The target is a bacterial DUF3139 domain-containing protein: MKTHPFNWFATIITVIAVSIWLFNSYGKIHSEHLTEATISEKTHDEDEYYIEVDGKKIKVKDTSIWMVLEAGEKYELTYEWYGMKKPYVKDINQAHDEDQIGGSH

The starting binder is a nanobody, numbered sequentially along its chain: DVQLQESGGGLVQAGGSLRLSCAASGSISSFLAVGWWRQAPGKEREFVARINSNGNILLADSVKGRFTISIDSAENTLALQMNRLKPEDTAVYYCFAFRGIFYWGQGTQVTVSS

Structure prediction before any mutation:
Amino acid sequence: MKTHPFNWFATIITVIAVSIWLFNSYGKIHSEHLTEATISEKTHDEDEYYIEVDGKKIKVKDTSIWMVLEAGEKYELTYEWYGMKKPYVKDINQAHDEDQIGGSH
Amino acid sequence: DVQLQESGGGLVQAGGSLRLSCAASGSISSFLAVGWWRQAPGKEREFVARINSNGNILLADSVKGRFTISIDSAENTLALQMNRLKPEDTAVYYCFAFRGIFYWGQGTQVTVSS
């Protein structure tokens, strides 16, 4: 086997880069904001409530919110996720169009 | 900033009727949903009914066929018509409105005697 000194250096750099990439991908809370999200389906188990948006199953932690949502309707939706866990609803409101009114941040 | 005021509660005989009203400080049509929850003594709160901004209504199975939810746009009030009342309907009834967060009224007592 032929081992070059450059291979050691490249291996260490690669491990560091992969580690940084993994931390940024899975070690942080990520969020997605949708101004007109359509709920395609509502589902629940005994203690778990979900909505489906763009093919993603998103957990609804508050049963009261799940009760007011309606499949086929559009909403302004923010959801978050951490690591490989399923996303969950952070905020949900009436849908609004992002024309000349702009976002109220 | 949104205030809800319930009225119409009271004591009624089993088989009787009551009509609850909920007055809102803001336009009822501006909310995603308006509706009612109830809580009996020693029990967890229970969903009763809601009407969404598109007019779609959801009623709890325990009240279907007996309760009707409606909005009076002219009076800016939410109403719950409760017919064929049973002792099991005895609870504090809470009006709610949802627009990003939930707004709740103080509650009105409904007591159904057998």

All structures and binding outcomes here are computed predictions, not experimental measurements.

Round 1 tests Phe98Leu/Phe102Trp in CDR3, flagged as a possible tie in predicted affinity. The pose shifts, and position 98 moves from target Ile65, Val68 and Ile92 to Asn93 and Gln94. Trp102 gives up target Ser64, keeps Ile65 and Val68, and hydrogen bonds to the Ile92 backbone, which a phenylalanine ring cannot do. Gains and losses may cancel. The starting design remains the template, the best design so far, on which each round builds.

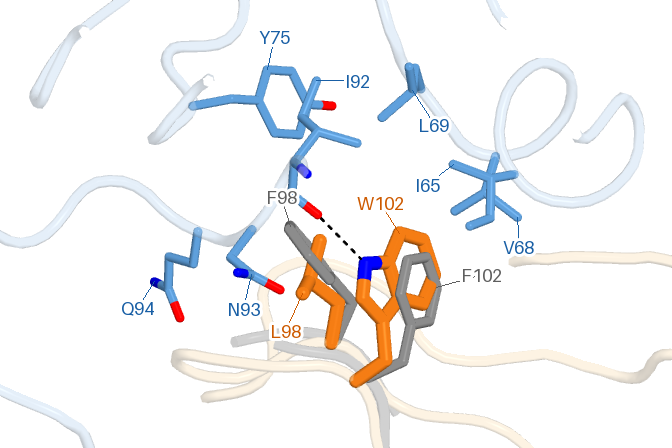
Phe98Leu/Phe102Trp near target Ile65, Val68 and Ile92, with the old binder overlaid on the new pose (old side chains gray, new orange, target residues blue). The close-ups each come from a single predicted structure, whose polar contacts are dashed; the discussion ignores those that don't recur across predictions.

In round 2, Phe96Tyr/Phe102Leu rates as a heavy loss for predicted binding. Both phenylalanines lie against target Val68 in the template, and Phe102 also meets target Ser64 and Ile65. The variant cannot be placed reliably. Adding a hydroxyl and removing a ring may both suit this largely nonpolar helical surface poorly.

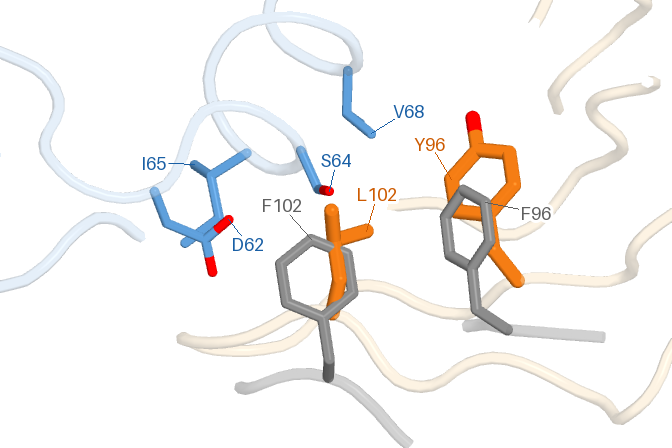
Phe96Tyr/Phe102Leu beside target Ser64, Ile65 and Val68.

If tested, Ser30Leu/Leu32Tyr/Phe98Ala (round 3) is expected to bind less well than the template. Position 30 only grazes target Gln94 either way. Tyr32 keeps the leucine's contacts with target Tyr75, Asn93 and Gln94 and adds Leu69 and Ile92, but Ala98 makes no lasting contact. The wider reach of CDR1 apparently fails to replace the ring that covered target Ile65, Val68 and Ile92.

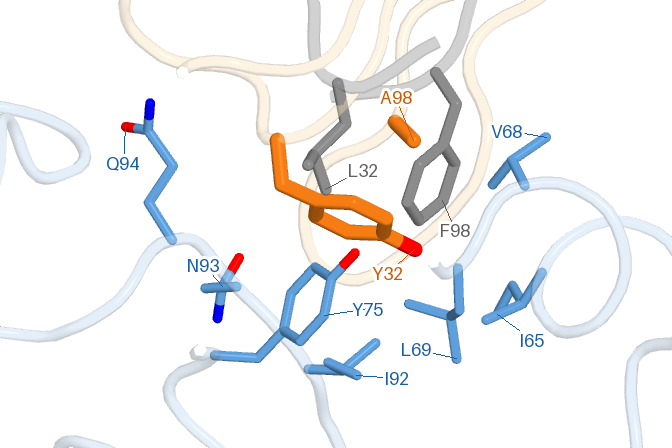
Leu32Tyr/Phe98Ala with target Val68, Tyr75 and Ile92.

Round 4, Phe31Trp/Phe96Ile/Phe98Asp, is flagged for a large predicted affinity loss. No dependable pose emerges. Phe31 is peripheral, whereas Phe96 and Phe98 both cover target Val68. Placing a carboxylate against that hydrophobic patch is a plausible cause, although its effect is not isolated.

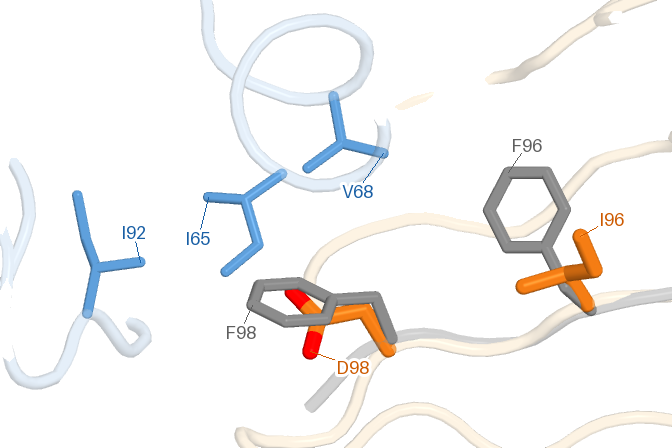
Phe96Ile/Phe98Asp overlaid on the earlier pose, near target Ile65, Val68 and Ile92.

Leu32Tyr/Asn54Gly/Gly100Asp, in round 5, counts as a major setback for modelled binding. In the template, Asn54 hydrogen bonds to target Glu70 and Glu73, and the Gly100 backbone to target Asn93. The variant's placement is uncertain, but Gly54 has no amide side chain to offer the glutamates, Tyr32 adds bulk, and Asp100 may restrict the CDR3 backbone.

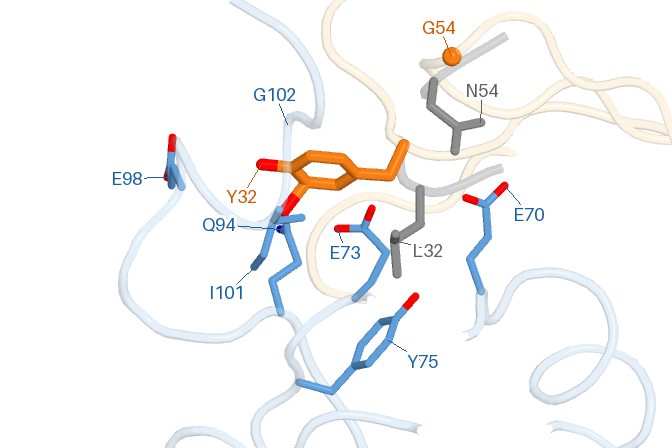
Leu32Tyr/Asn54Gly near target Glu70, Glu73 and Tyr75.

In a binding test, Phe31Tyr/Arg50Thr/Gly100Ser (round 6) is predicted to fall far behind the template. The binder finds no convincing position. Threonine is probably too short to reproduce the hydrogen bond from Arg50 to the backbone of target Met67. Any relief from removing a positive charge near target Lys42 appears insufficient.

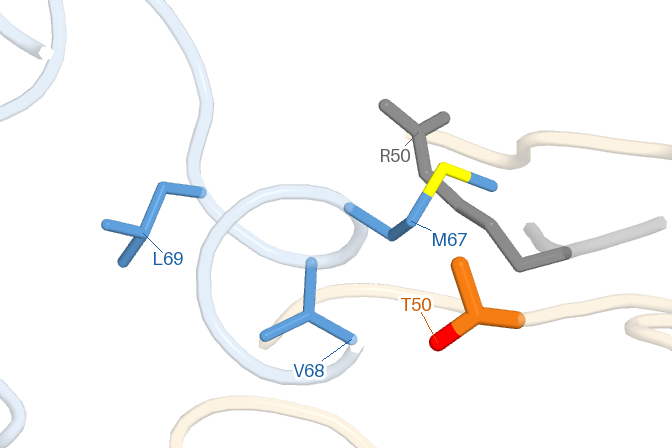
Arg50Thr beside target Met67, Val68 and Leu69.

The flag on round 7, Leu58Asn/Gly100Val/Phe102Leu, is a steep drop in computed affinity. With no reliable complex, only the template offers clues. Leu58 merely brushes target Met67, so the likelier costs are a branched valine where glycine approaches target Asn93 and less coverage of the target helix by position 102.

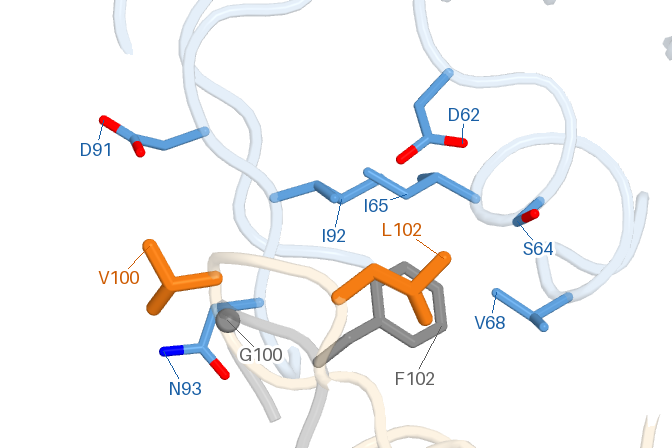
Gly100Val/Phe102Leu near target Ile65, Val68 and Asn93.

Round 8, Leu32Asp/Phe96Leu, is a loser by a wide margin for predicted binding. Its pose is unresolved. Aspartate may be costly to desolvate where Leu32 rests on target Tyr75, and Leu96 may cover target Val68 less fully than a ring.

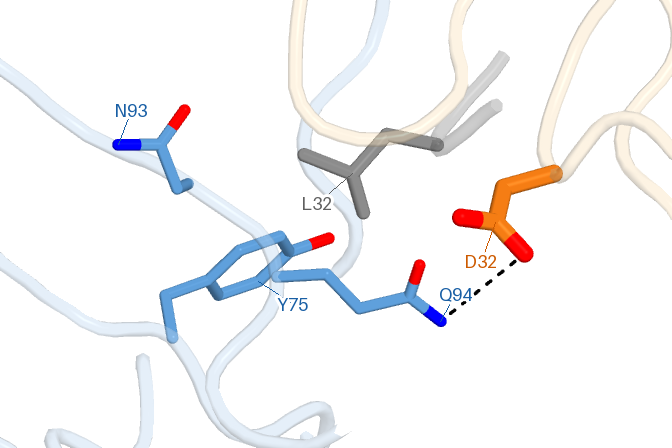
Leu32Asp with target Tyr75, Asn93 and Gln94.

If assayed, Leu32Lys/Gly100Pro (round 9) is expected to trail the template badly. Again no pose is well supported. Lysine brings the opposite charge to the same site by target Tyr75, while proline stiffens CDR3 and removes a backbone NH near target Asn93. Either could be responsible.

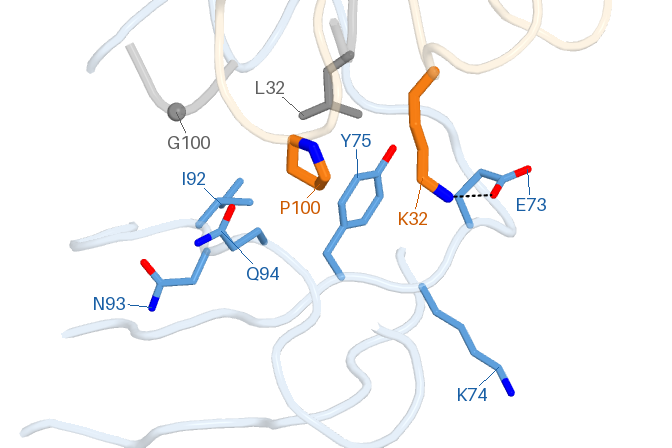
Leu32Lys/Gly100Pro near target Tyr75, Asn93 and Gln94.

Round 10, Asn52Met/Phe98Leu/Phe102Trp, is flagged for a predicted affinity gain. Asn52 hydrogen bonds to target Glu70 and the Val68 backbone, whereas Met52 lies against target Glu70 and Glu73, plausibly along their aliphatic stems. The pose shifts, with Leu98 against target Asn93 and Gln94 and Trp102 bonded to the target Ile92 backbone. Because the CDR3 pair alone is neutral in round 1, the gain points to Asn52Met, at least in this background. This variant becomes the template.

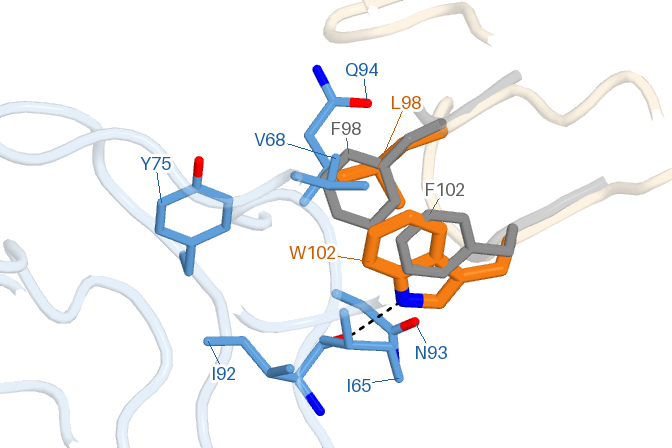
Phe98Leu/Phe102Trp near target Val68, Ile92 and Gln94, with the old binder overlaid on the new pose.

In round 11, Leu32Thr/Arg50Tyr/Ile101Thr rates as far worse for modelled binding. In the new template, Arg50 rests on target Val68, bonds to its backbone and forms a salt bridge with target Glu70. Tyrosine cannot supply that charge, and the threonines offer less nonpolar surface near target Asn93 and Gln94. These changes may explain why no credible pose is found.

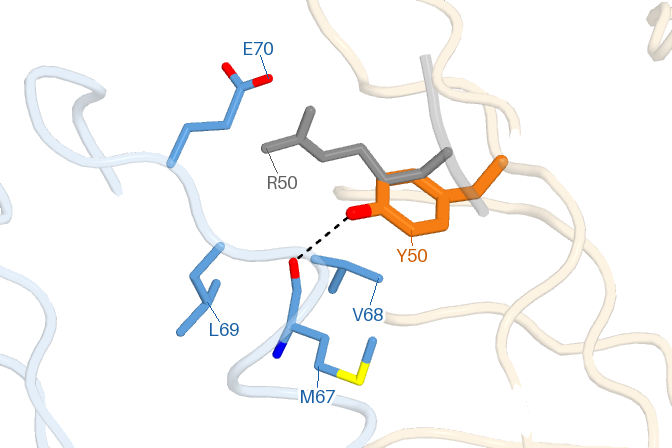
Arg50Tyr beside target Val68 and Glu70.

On testing, Arg50Asn/Phe96Arg/Arg99Gly (round 12) is predicted to finish far behind the template. The variant docks without confidence. Asn50 lacks arginine's reach and charge, and Arg96 puts a charge where a ring covered target Val68. Arg99 only skims target Gln94, though glycine could loosen the loop.

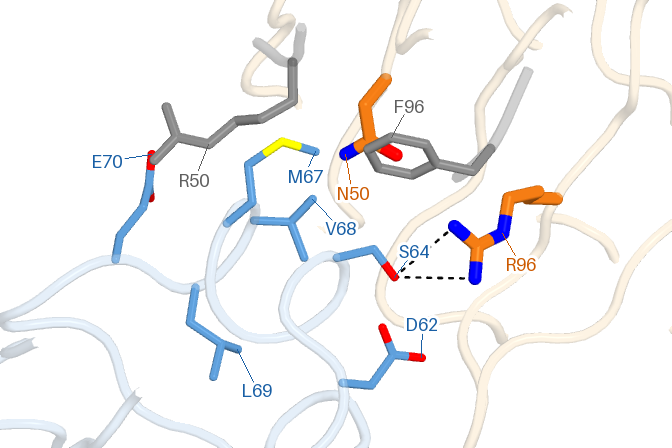
Arg50Asn/Phe96Arg near target Ser64, Val68 and Glu70.

The flag on round 13, Phe31Ala/Ser53Arg, is a rise in computed affinity. Position 31 makes no persistent contact before or after, and Arg53 just reaches target Gln94, where serine had no steady partner. Around target Ser64, framework Trp37 and Arg45 gain hydrogen bonds, while Arg45 packing and bonds from the Arg45 and Phe47 backbones disappear. These contacts do not clearly explain the gain. Both replacements join the template.

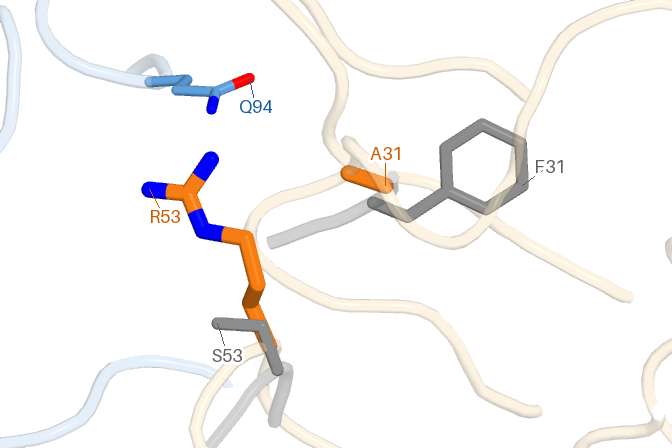
Phe31Ala/Ser53Arg with target Gln94.

Round 14, Leu32Tyr/Asn56Gly, counts as a loss for predicted binding. Tyr32 retains packing against target Tyr75 and Gln94 and adds hydrogen bonds to Glu73 and the Lys74 backbone. However, Gly56 forfeits the asparagine's hydrogen bond and packing with target Glu70, and Met52 loses target Glu73. The weakened CDR2 contacts seem to outweigh the new bonds.

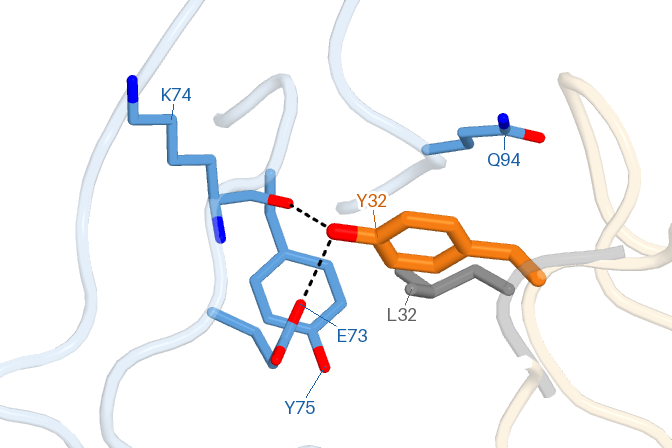
Leu32Tyr beside target Glu73, Lys74, Tyr75 and Gln94.

If tested, Arg50Tyr/Leu98Ile (round 15) is expected to bind far more weakly than the template. No trustworthy pose results. Tyr50 probably sacrifices the arginine's bond to the target Val68 backbone, echoing round 11, though β-branched Ile98 may also fit target Asn93 and Gln94 less well than leucine.

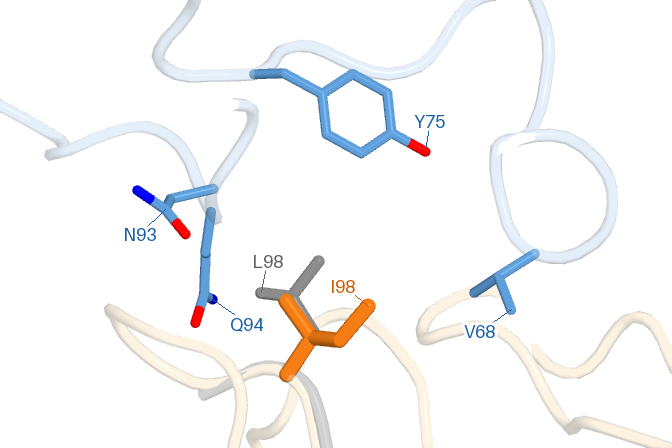
Leu98Ile overlaid on the earlier pose, near target Asn93 and Gln94.

Round 16, Leu32Val/Leu58Asn, is flagged for a predicted affinity loss. The shorter Val32 keeps target Gln94 but exchanges Tyr75 for Glu73. Asn58 hydrogen bonds to the backbone of target Met67, a residue that Leu58 packs against in the template. Both replacements surrender hydrophobic contact, which the new bond apparently does not repay.

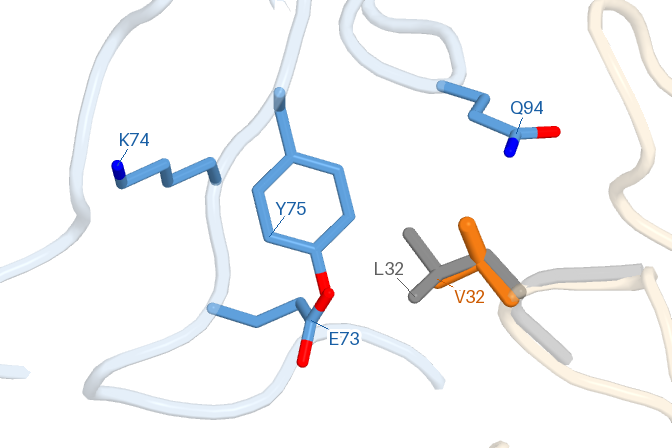
Leu32Val near target Glu73, Tyr75 and Gln94.

The best design overall comes from round 13 and carries Phe31Ala/Asn52Met/Ser53Arg/Phe98Leu/Phe102Trp. It is predicted to bind far better than the start, with moderate confidence in the modelled interface.

Its sequence is: DVQLQESGGGLVQAGGSLRLSCAASGSISSALAVGWWRQAPGKEREFVARIMRNGNILLADSVKGRFTISIDSAENTLALQMNRLKPEDTAVYYCFALRGIWYWGQGTQVTVSS

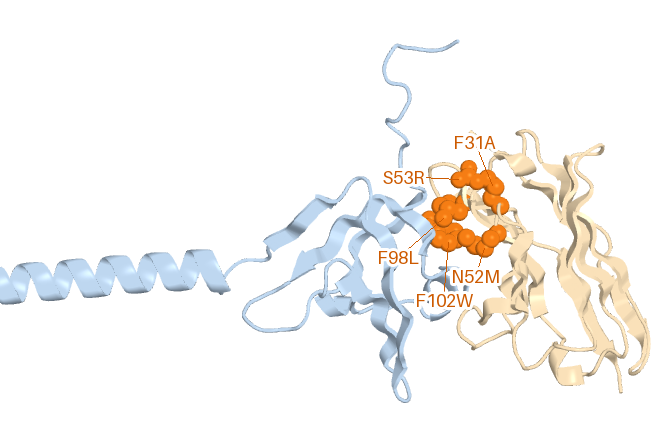
The final complex, with the target pale blue, the binder pale orange and side chains that differ from the start as orange spheres.

The predictions favor a binder that covers the target helix at Ile65, Met67 and Val68 with large hydrophobic side chains, here Trp37, Phe47, Leu58, Phe96 and Trp102. Polar anchors surround this patch: Arg45 pairs with target Asp62, Arg50 bonds to the target Val68 backbone, and Trp102 to that of target Ile92. Target Glu70 and Glu73 suit methionine at binder position 52, with hydrogen-bonding asparagines at 54 and 56. Along the target strands bearing Tyr75, Asn93 and Gln94, the favored binder residues are Leu32, Gly100 and, alongside Trp102, Leu98.

The predictions disfavor charge at binder positions 32, 96 and 98, a smaller residue at 102, glycine at 54 or 56, and replacement of Leu32, Arg50 or Gly100. Each of these changes is tested only in combination, so the individual cautions remain inferences.